An antibody Fv against an Actinomycetota cyclase

The starting design is an antibody Fv modelled against a mostly helical patch of a cyclase from Actinomycetota. All structures and binding effects here are computed predictions, with no experimental measurement behind them.

Target sequence: MSTLLAIRHNVADFSVWRVSYDRAATIRATHGCTADSVFRSAEYPNDVFVTHEFPSHAQASAFVADPQLHKLMEVAGVASAPRFEIFDRA

Starting design: VH: QVQLKESGPGLVAPSQSLSITCTVSGFSPTVYWDHWVRQPPGKGLEWLGVISSRGMKSYNSALMSRVSISKDNSKSQVFLKMKSLQTDDTAMYYCAREDIADLEDLESSFYWGQGTSVTVSS VL: QAVVTQESALTTSPGETVTLTCRSSTGLITAGYEVNWVQEKPDHLFTGLIGGTSNRFPGVPARFSGSLIGDKAALTITGAQTEDEAIYFCALQYSIMLVFGGGTKLTVL

Computed backbone of the complex, before any changes:
Amino acid sequence: MSTLLAIRHNVADFSVWRVSYDRAATIRATHGCTADSVFRSAEYPNDVFVTHEFPSHAQASAFVADPQLHKLMEVAGVASAPRFEIFDRA
Amino acid sequence: QVQLKESGPGLVAPSQSLSITCTVSGFSPTVYWDHWVRQPPGKGLEWLGVISSRGMKSYNSALMSRVSISKDNSKSQVFLKMKSLQTDDTAMYYCAREDIADLEDLESSFYWGQGTSVTVSS
Amino acid sequence: QAVVTQESALTTSPGETVTLTCRSSTGLITAGYEVNWVQEKPDHLFTGLIGGTSNRFPGVPARFSGSLIGDKAALTITGAQTEDEAIYFCALQYSIMLVFGGGTKLTVL
Repeated sequence: MSTLLAIRHNVADFSVWRVSYDRAATIRATHGCTADSVFRSAEYPNDVFVTHEFPSHAQASAFVADPQLHKLMEVAGVASAPRFEIFDRA
Repeated sequence: QVQLKESGPGLVAPSQSLSITCTVSGFSPTVYWDHWVRQPPGKGLEWLGVISSRGMKSYNSALMSRVSISKDNSKSQVFLKMKSLQTDDTAMYYCAREDIADLEDLESSFYWGQGTSVTVSS
Repeated sequence: QAVVTQESALTTSPGETVTLTCRSSTGLITAGYEVNWVQEKPDHLFTGLIGGTSNRFPGVPARFSGSLIGDKAALTITGAQTEDEAIYFCALQYSIMLVFGGGTKLTVL
């Protein structure tokens, strides 16, 4: 049983953003994240798509609600409003 | 220390629009969230919305059709606009900056403006 | 959606320890939420006290502390002073949004 959180946004500088993304591992672990992946658009490399897996919808929702995540995204140089979508295993 | 000061119209007629300016001065880190809050007479605090240093916005769902927040970084100003005012929009209006002072622990401090009084009456 | 509940009024005496509480209608305040505390004095003077549930802001007296107690957030004043007579609001924070409680009027006699 798993839940997928999909996150899409632009970044100003991928290398700078990646440092902050890696710092978020603690926040992901706090919420029980079991896997994460980072993808870059083949055509627009600063358009970033991220997936996280959680055991439950409630844990994914709690991760999205965490003020610490949003403070870190401010620091990371996220360049567009993030789109968050939660998908449950069918 | 960051300091905030609200400036608004004082008196507004029903059905008209409200514009309030929050002017920010003093030391201000580049990572912060600016909140708008109001307090009707004899009542508690109602959160209206927020704008982040990078321009991300969120609003109180009960008010989101009437509320707009924007900013002008060149003037260190944050703006609250509300349309279709009614008498129950009479309140003290405050801006408050949530300043992210410790980037290692992402801890924040809140600094409040002194507020501005808005009365909605004919 | 969340309703944040506080005691409407509390009375204490100088030198006593008093605890104000803050509860969310959605239940247990957990890792996905933080609680902030603010003090209101006459004339509409708001001063931030606590952020991140337990982090005291610079310049706030050490007698103020924030914590979680069971399913509630708490503001504890250890050794209350007469100048602590005020209204205290908690704000539940999630994402970049806030929800305020109704406020607790603290009387110090």

HC and LC mark the binder's heavy and light chains, each numbered sequentially; residues without a prefix belong to the target. HC S52, S53 and R54, in CDR-H2, gather around E74. HC E98 and LC E34 form salt bridges with K71, while HC L106 lies against Q68, K71 and L72. CDR-L3 covers A65, P67 and H70. Each trial modifies the parent, the best design so far.

The first trial is HC D99E + LC G32F. HC D99 has no stable contact, and LC G32, in CDR-L1, only grazes H31 and its surroundings. The calculation favors the pair, which becomes the parent. LC F32 rests against H31, while HC E99 still makes no lasting contact. An aromatic ring filling vacant space is a plausible reason, though neither mutation is tested alone.

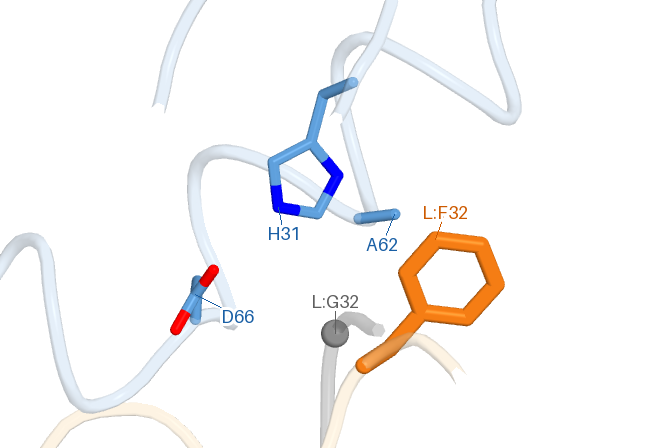
LC G32F beside H31, A62 and D66, with the old side chain gray, the new one orange and target residues blue. The close-ups each come from a single predicted structure, whose polar contacts are dashed; the discussion ignores those that don't recur across predictions.

HC S52A + HC S53N replaces two serines that hydrogen-bond to E74. This is disfavored. Both new residues merely brush E74, suggesting that small hydroxyls suit its carboxylate better.

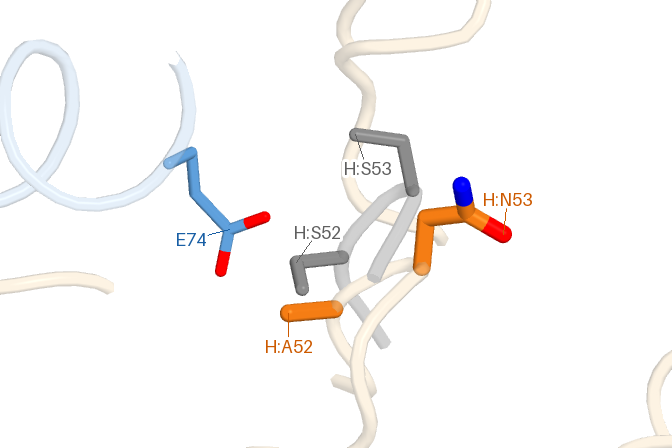
HC S52A and HC S53N near E74.

Next comes HC R54K + HC L106I + LC S95T. HC R54 bonds to E74 and the V78 backbone, HC L106 lies on the target helix, and LC S95 bonds to A65 and H70. The calculation strongly disfavors the variant and finds no reliable pose. These conservative-looking mutations alter three contact points together, so the cause cannot be singled out.

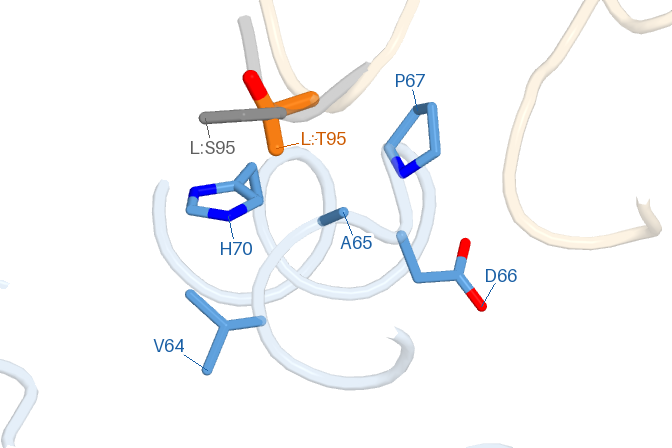
LC S95T, overlaid on the parent's pose, near A65, P67 and H70.

HC R54W + HC M56Q + LC S95Y changes two of those positions and a methionine that lies against S80 and A81. The combination is disfavored. HC W54 bonds to E74 and reaches S80 and A81, but HC Q56 only skims P82, and LC Y95 lacks the hydrogen bond to H70. The tryptophan's new contacts apparently fail to offset the losses.

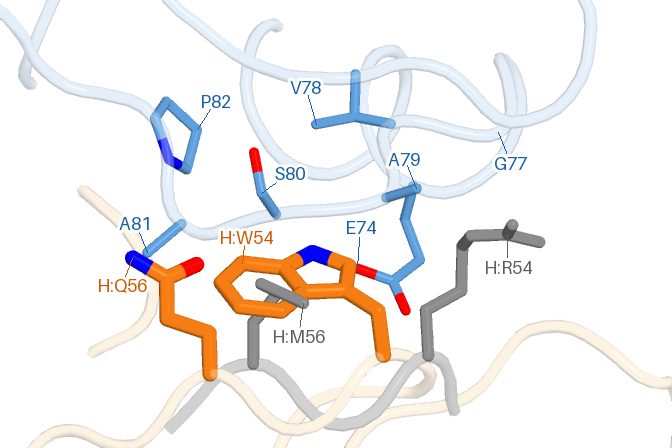
HC R54W and HC M56Q near E74, S80, A81 and P82.

In HC R54N + LC Y94R, the arginine on E74 and V78 is replaced along with a tyrosine that grazes A65 and P67. The calculation disfavors the result. HC N54 still bonds to E74 and V78, and LC R94 meets A65. Elsewhere, HC M56 leaves S80 and HC E104 loses a backbone bond to R23, which may contribute.

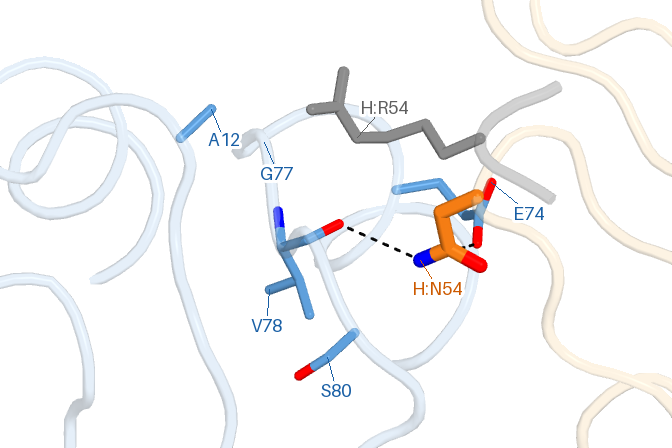
HC R54N near E74, G77, V78 and S80.

HC E98Y + LC S95N alters a salt-bridge partner of K71 and the serine on A65 and H70. It is heavily disfavored, and no dependable pose emerges. Exchanging a carboxylate for a bulky ring beside the lysine is a possible cause.

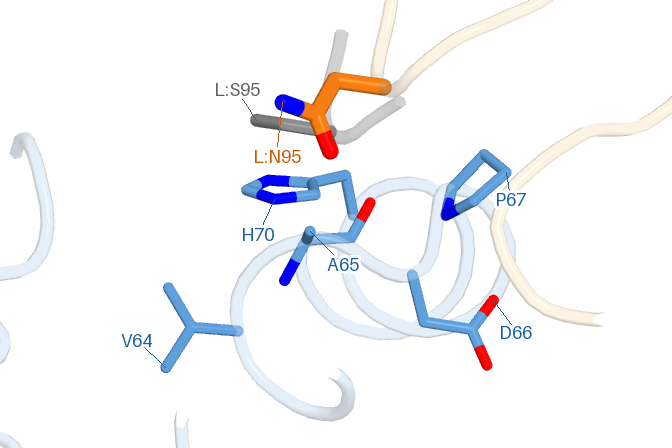
LC S95N near A65, P67 and H70.

HC S53H + LC Y94W + LC I96L involves a serine bonded to E74, the tyrosine near A65 and an isoleucine against H70. The calculation disfavors it by a wide margin. LC W94 meets A65 and LC L96 stays on H70, but HC H53 keeps only the backbone bond to E74, and HC R54 releases V78. Histidine may crowd this loop, although the contacts hardly explain so large a drop.

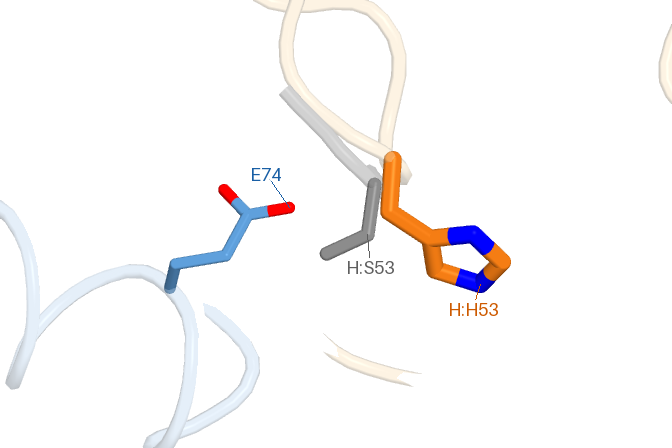
HC S53H beside E74.

HC D105N + LC Y94W + LC S95N pairs two CDR-L3 mutations near A65 and H70 with one at an aspartate that just reaches Q68. This variant is disfavored. LC N95 preserves the serine's contacts and LC W94 meets A65, but HC N105 makes no stable contact and HC L106 loses its backbone bond to Q68, a possible cost. Since LC S95N is compatible with a pose here, HC E98Y becomes the likelier cause of the earlier loss of pose.

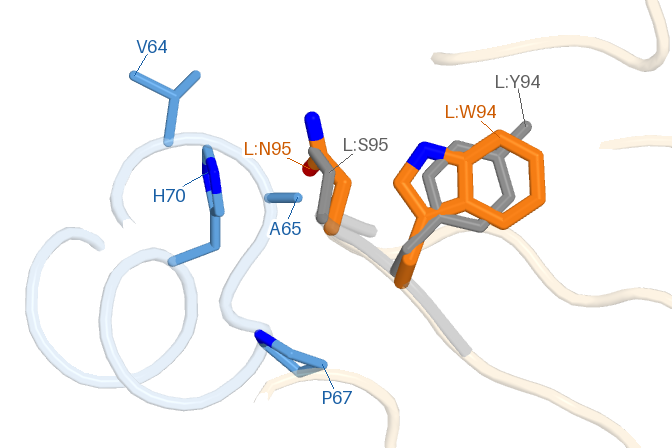
LC S95N and LC Y94W near A65, P67 and H70.

HC S52G + HC S53G + LC F32D replaces both serines on E74 and the ring on H31. The calculation prefers the parent. Of the serines' bonds, only the backbone one from HC position 53 survives, and LC D32 lies against A62 instead of H31. Missing hydroxyls, a more flexible loop and the lost ring could all count.

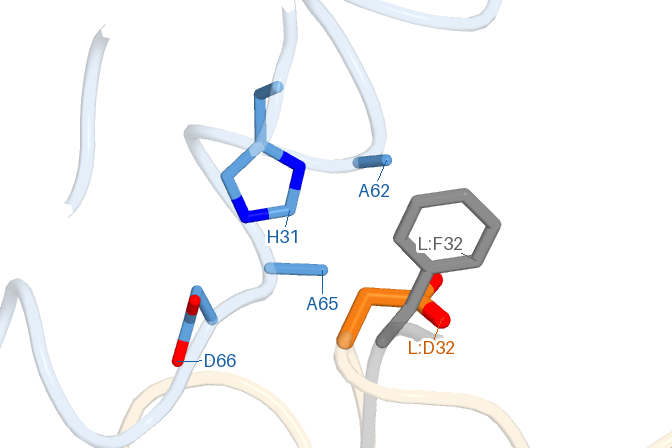
LC F32D near H31, A62 and D66.

The trial HC S52E + HC D105N + LC Y33F changes a hydrogen-bond partner of E74, the aspartate near Q68 and a tyrosine with no stable contact. It is sharply disfavored. LC F33 gains contact with A65 and HC N105 stays marginal, but HC E52 puts a negative charge next to E74. Repulsion is the likeliest explanation.

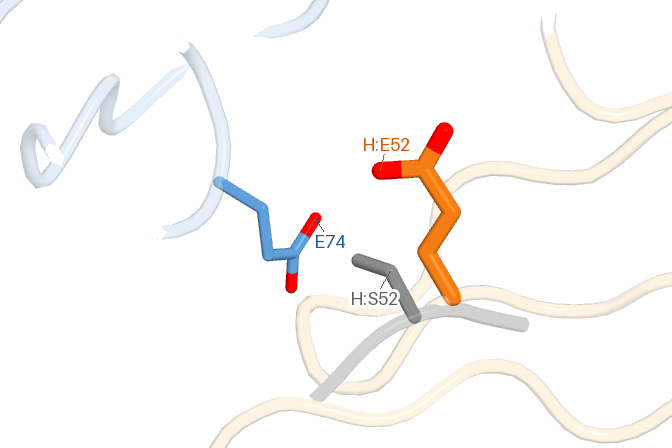
HC S52E beside E74.

HC Y32M + HC W33M alters CDR-H1, where the tyrosine grazes E74 and the tryptophan spans K71 and E74. The calculation disfavors the pair. HC M32 has no lasting contact, and HC M33 meets H70 instead, while the CDR-H2 contacts with V78 and S80 lapse. The broad indole may both cover the helix and support the neighboring loop.

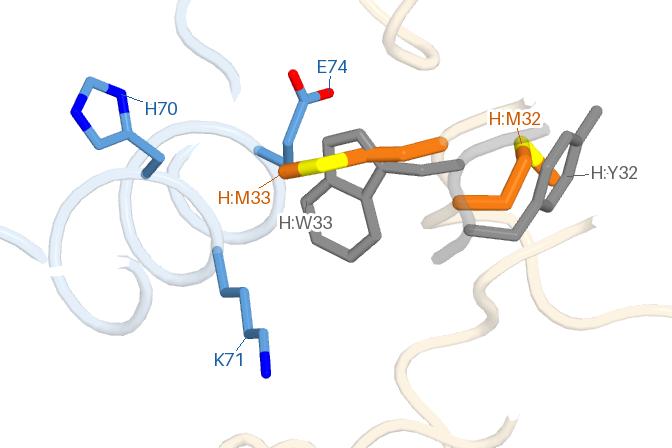
HC Y32M and HC W33M near H70, K71 and E74.

HC E98V + LC F32Y + LC I96F changes residues touching K71, H31 and H70, respectively. It is strongly disfavored, with no trustworthy pose. Both variants lacking HC E98 end this way, which implicates the glutamate, although the two new aromatic side chains may also matter.

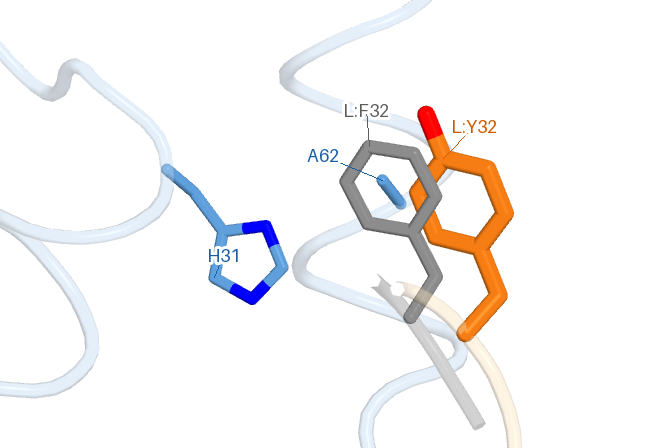
LC F32Y near H31 and A62.

HC D105N + LC S95K revisits the aspartate near Q68 and the serine bonded to A65 and H70. The calculation rates it about level with the parent, which is retained. HC N105 still only brushes Q68. LC K95 keeps the backbone bond to A65 and lies against A65 and H70, perhaps compensating for the lost hydrogen bond to the histidine.

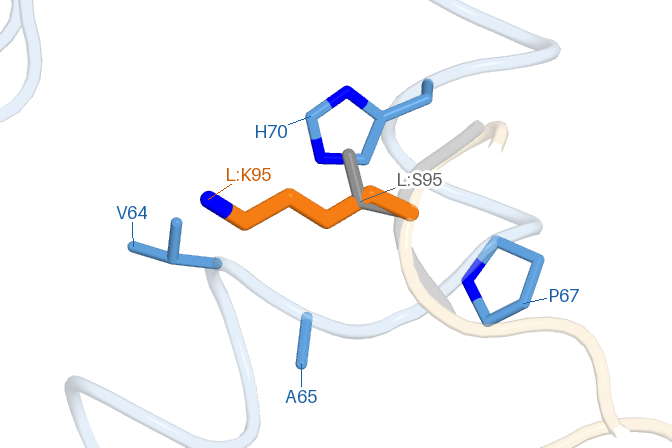
LC S95K near A65, P67 and H70.

HC V31T + LC Y94H + LC S95G changes a valine against E74 and V75 and the two CDR-L3 residues near A65. The set is disfavored. HC T31 keeps the valine's contacts and LC H94 meets A65, but LC G95 retains only its backbone bond. Leaving H70 without a side chain from this position may be the cost.

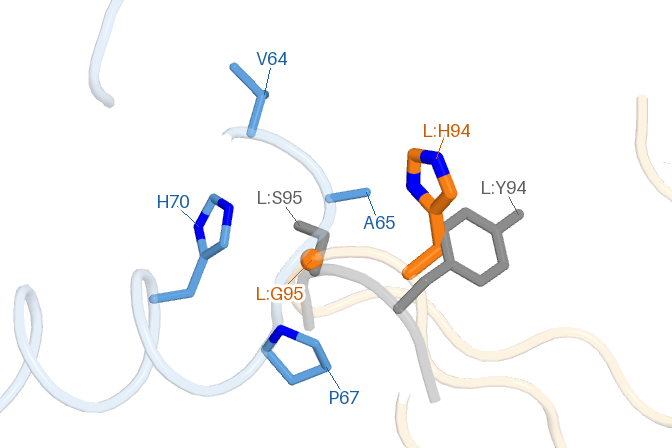
LC Y94H and LC S95G near A65, P67 and H70.

HC R54N + HC M56I + LC I96R replaces the arginine on E74 and V78, the methionine on S80 and A81, and the isoleucine on H70. This combination is favored by the calculation and becomes the parent. HC N54 bonds to E74 and to the backbones of E74 and V78, HC I56 covers V78, S80 and A81, and LC R96 adds a hydrogen bond to H70. Closer packing and added polar contacts probably help together. HC R54N also appeared in a disfavored variant, so its value may depend on its partners.

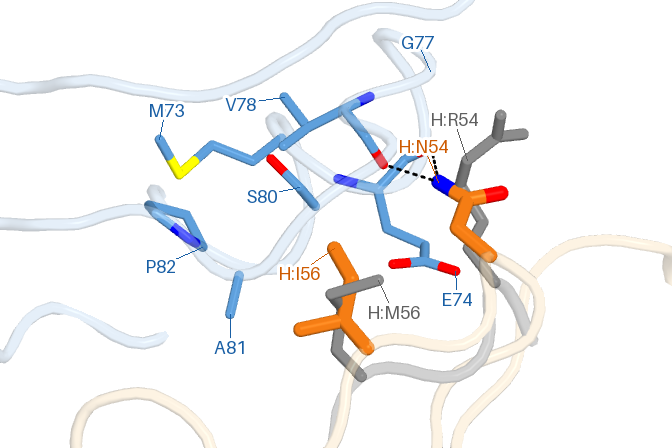
HC R54N and HC M56I near E74, V78, S80 and A81.

That design is the best overall, carrying HC D99E + HC R54N + HC M56I + LC G32F + LC I96R. The calculation strongly favors it over the start and models its interface with confidence.

Final design: VH: QVQLKESGPGLVAPSQSLSITCTVSGFSPTVYWDHWVRQPPGKGLEWLGVISSNGIKSYNSALMSRVSISKDNSKSQVFLKMKSLQTDDTAMYYCAREEIADLEDLESSFYWGQGTSVTVSS VL: QAVVTQESALTTSPGETVTLTCRSSTGLITAFYEVNWVQEKPDHLFTGLIGGTSNRFPGVPARFSGSLIGDKAALTITGAQTEDEAIYFCALQYSRMLVFGGGTKLTVL

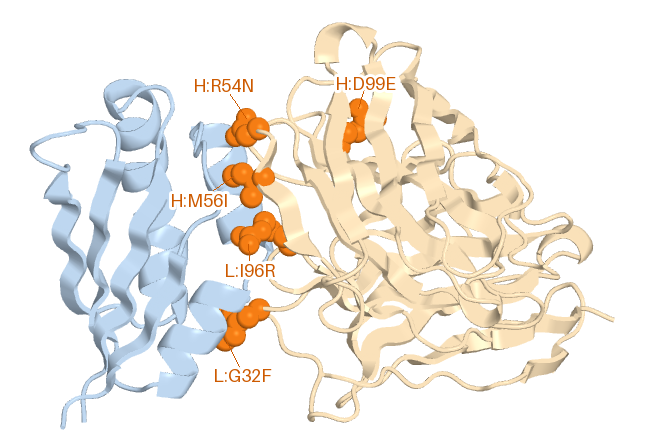
The final complex, with the target pale blue, the binder pale orange and side chains that differ from the start as orange spheres.

The predictions favor a binder that grips the helix bearing H70, K71 and E74. Around E74 they favor compact hydrogen-bond donors, with serines at HC 52 and 53 and, alongside suitable partners, asparagine at HC 54. Around K71 the best design keeps the salt bridge from LC E34, the hydroxyl of HC S108 and nonpolar cover from HC W33, I100 and L106. H70 takes side chains that both pack and hydrogen-bond, as LC S95 and R96 do, with the former also pairing with the A65 backbone. At the edges, the favored designs place phenylalanine at LC 32 against H31 and isoleucine at HC 56 against the loop containing V78.

The predictions argue against negative charge beside E74, replacing the CDR-H2 serines or giving up HC W33. HC E98 also seems worth keeping, although its salt bridge is not among the final modelled contacts. Every variant altered at LC Y94 is disfavored despite added contact with A65. Because all mutations came in groups, these preferences remain inferences about combinations.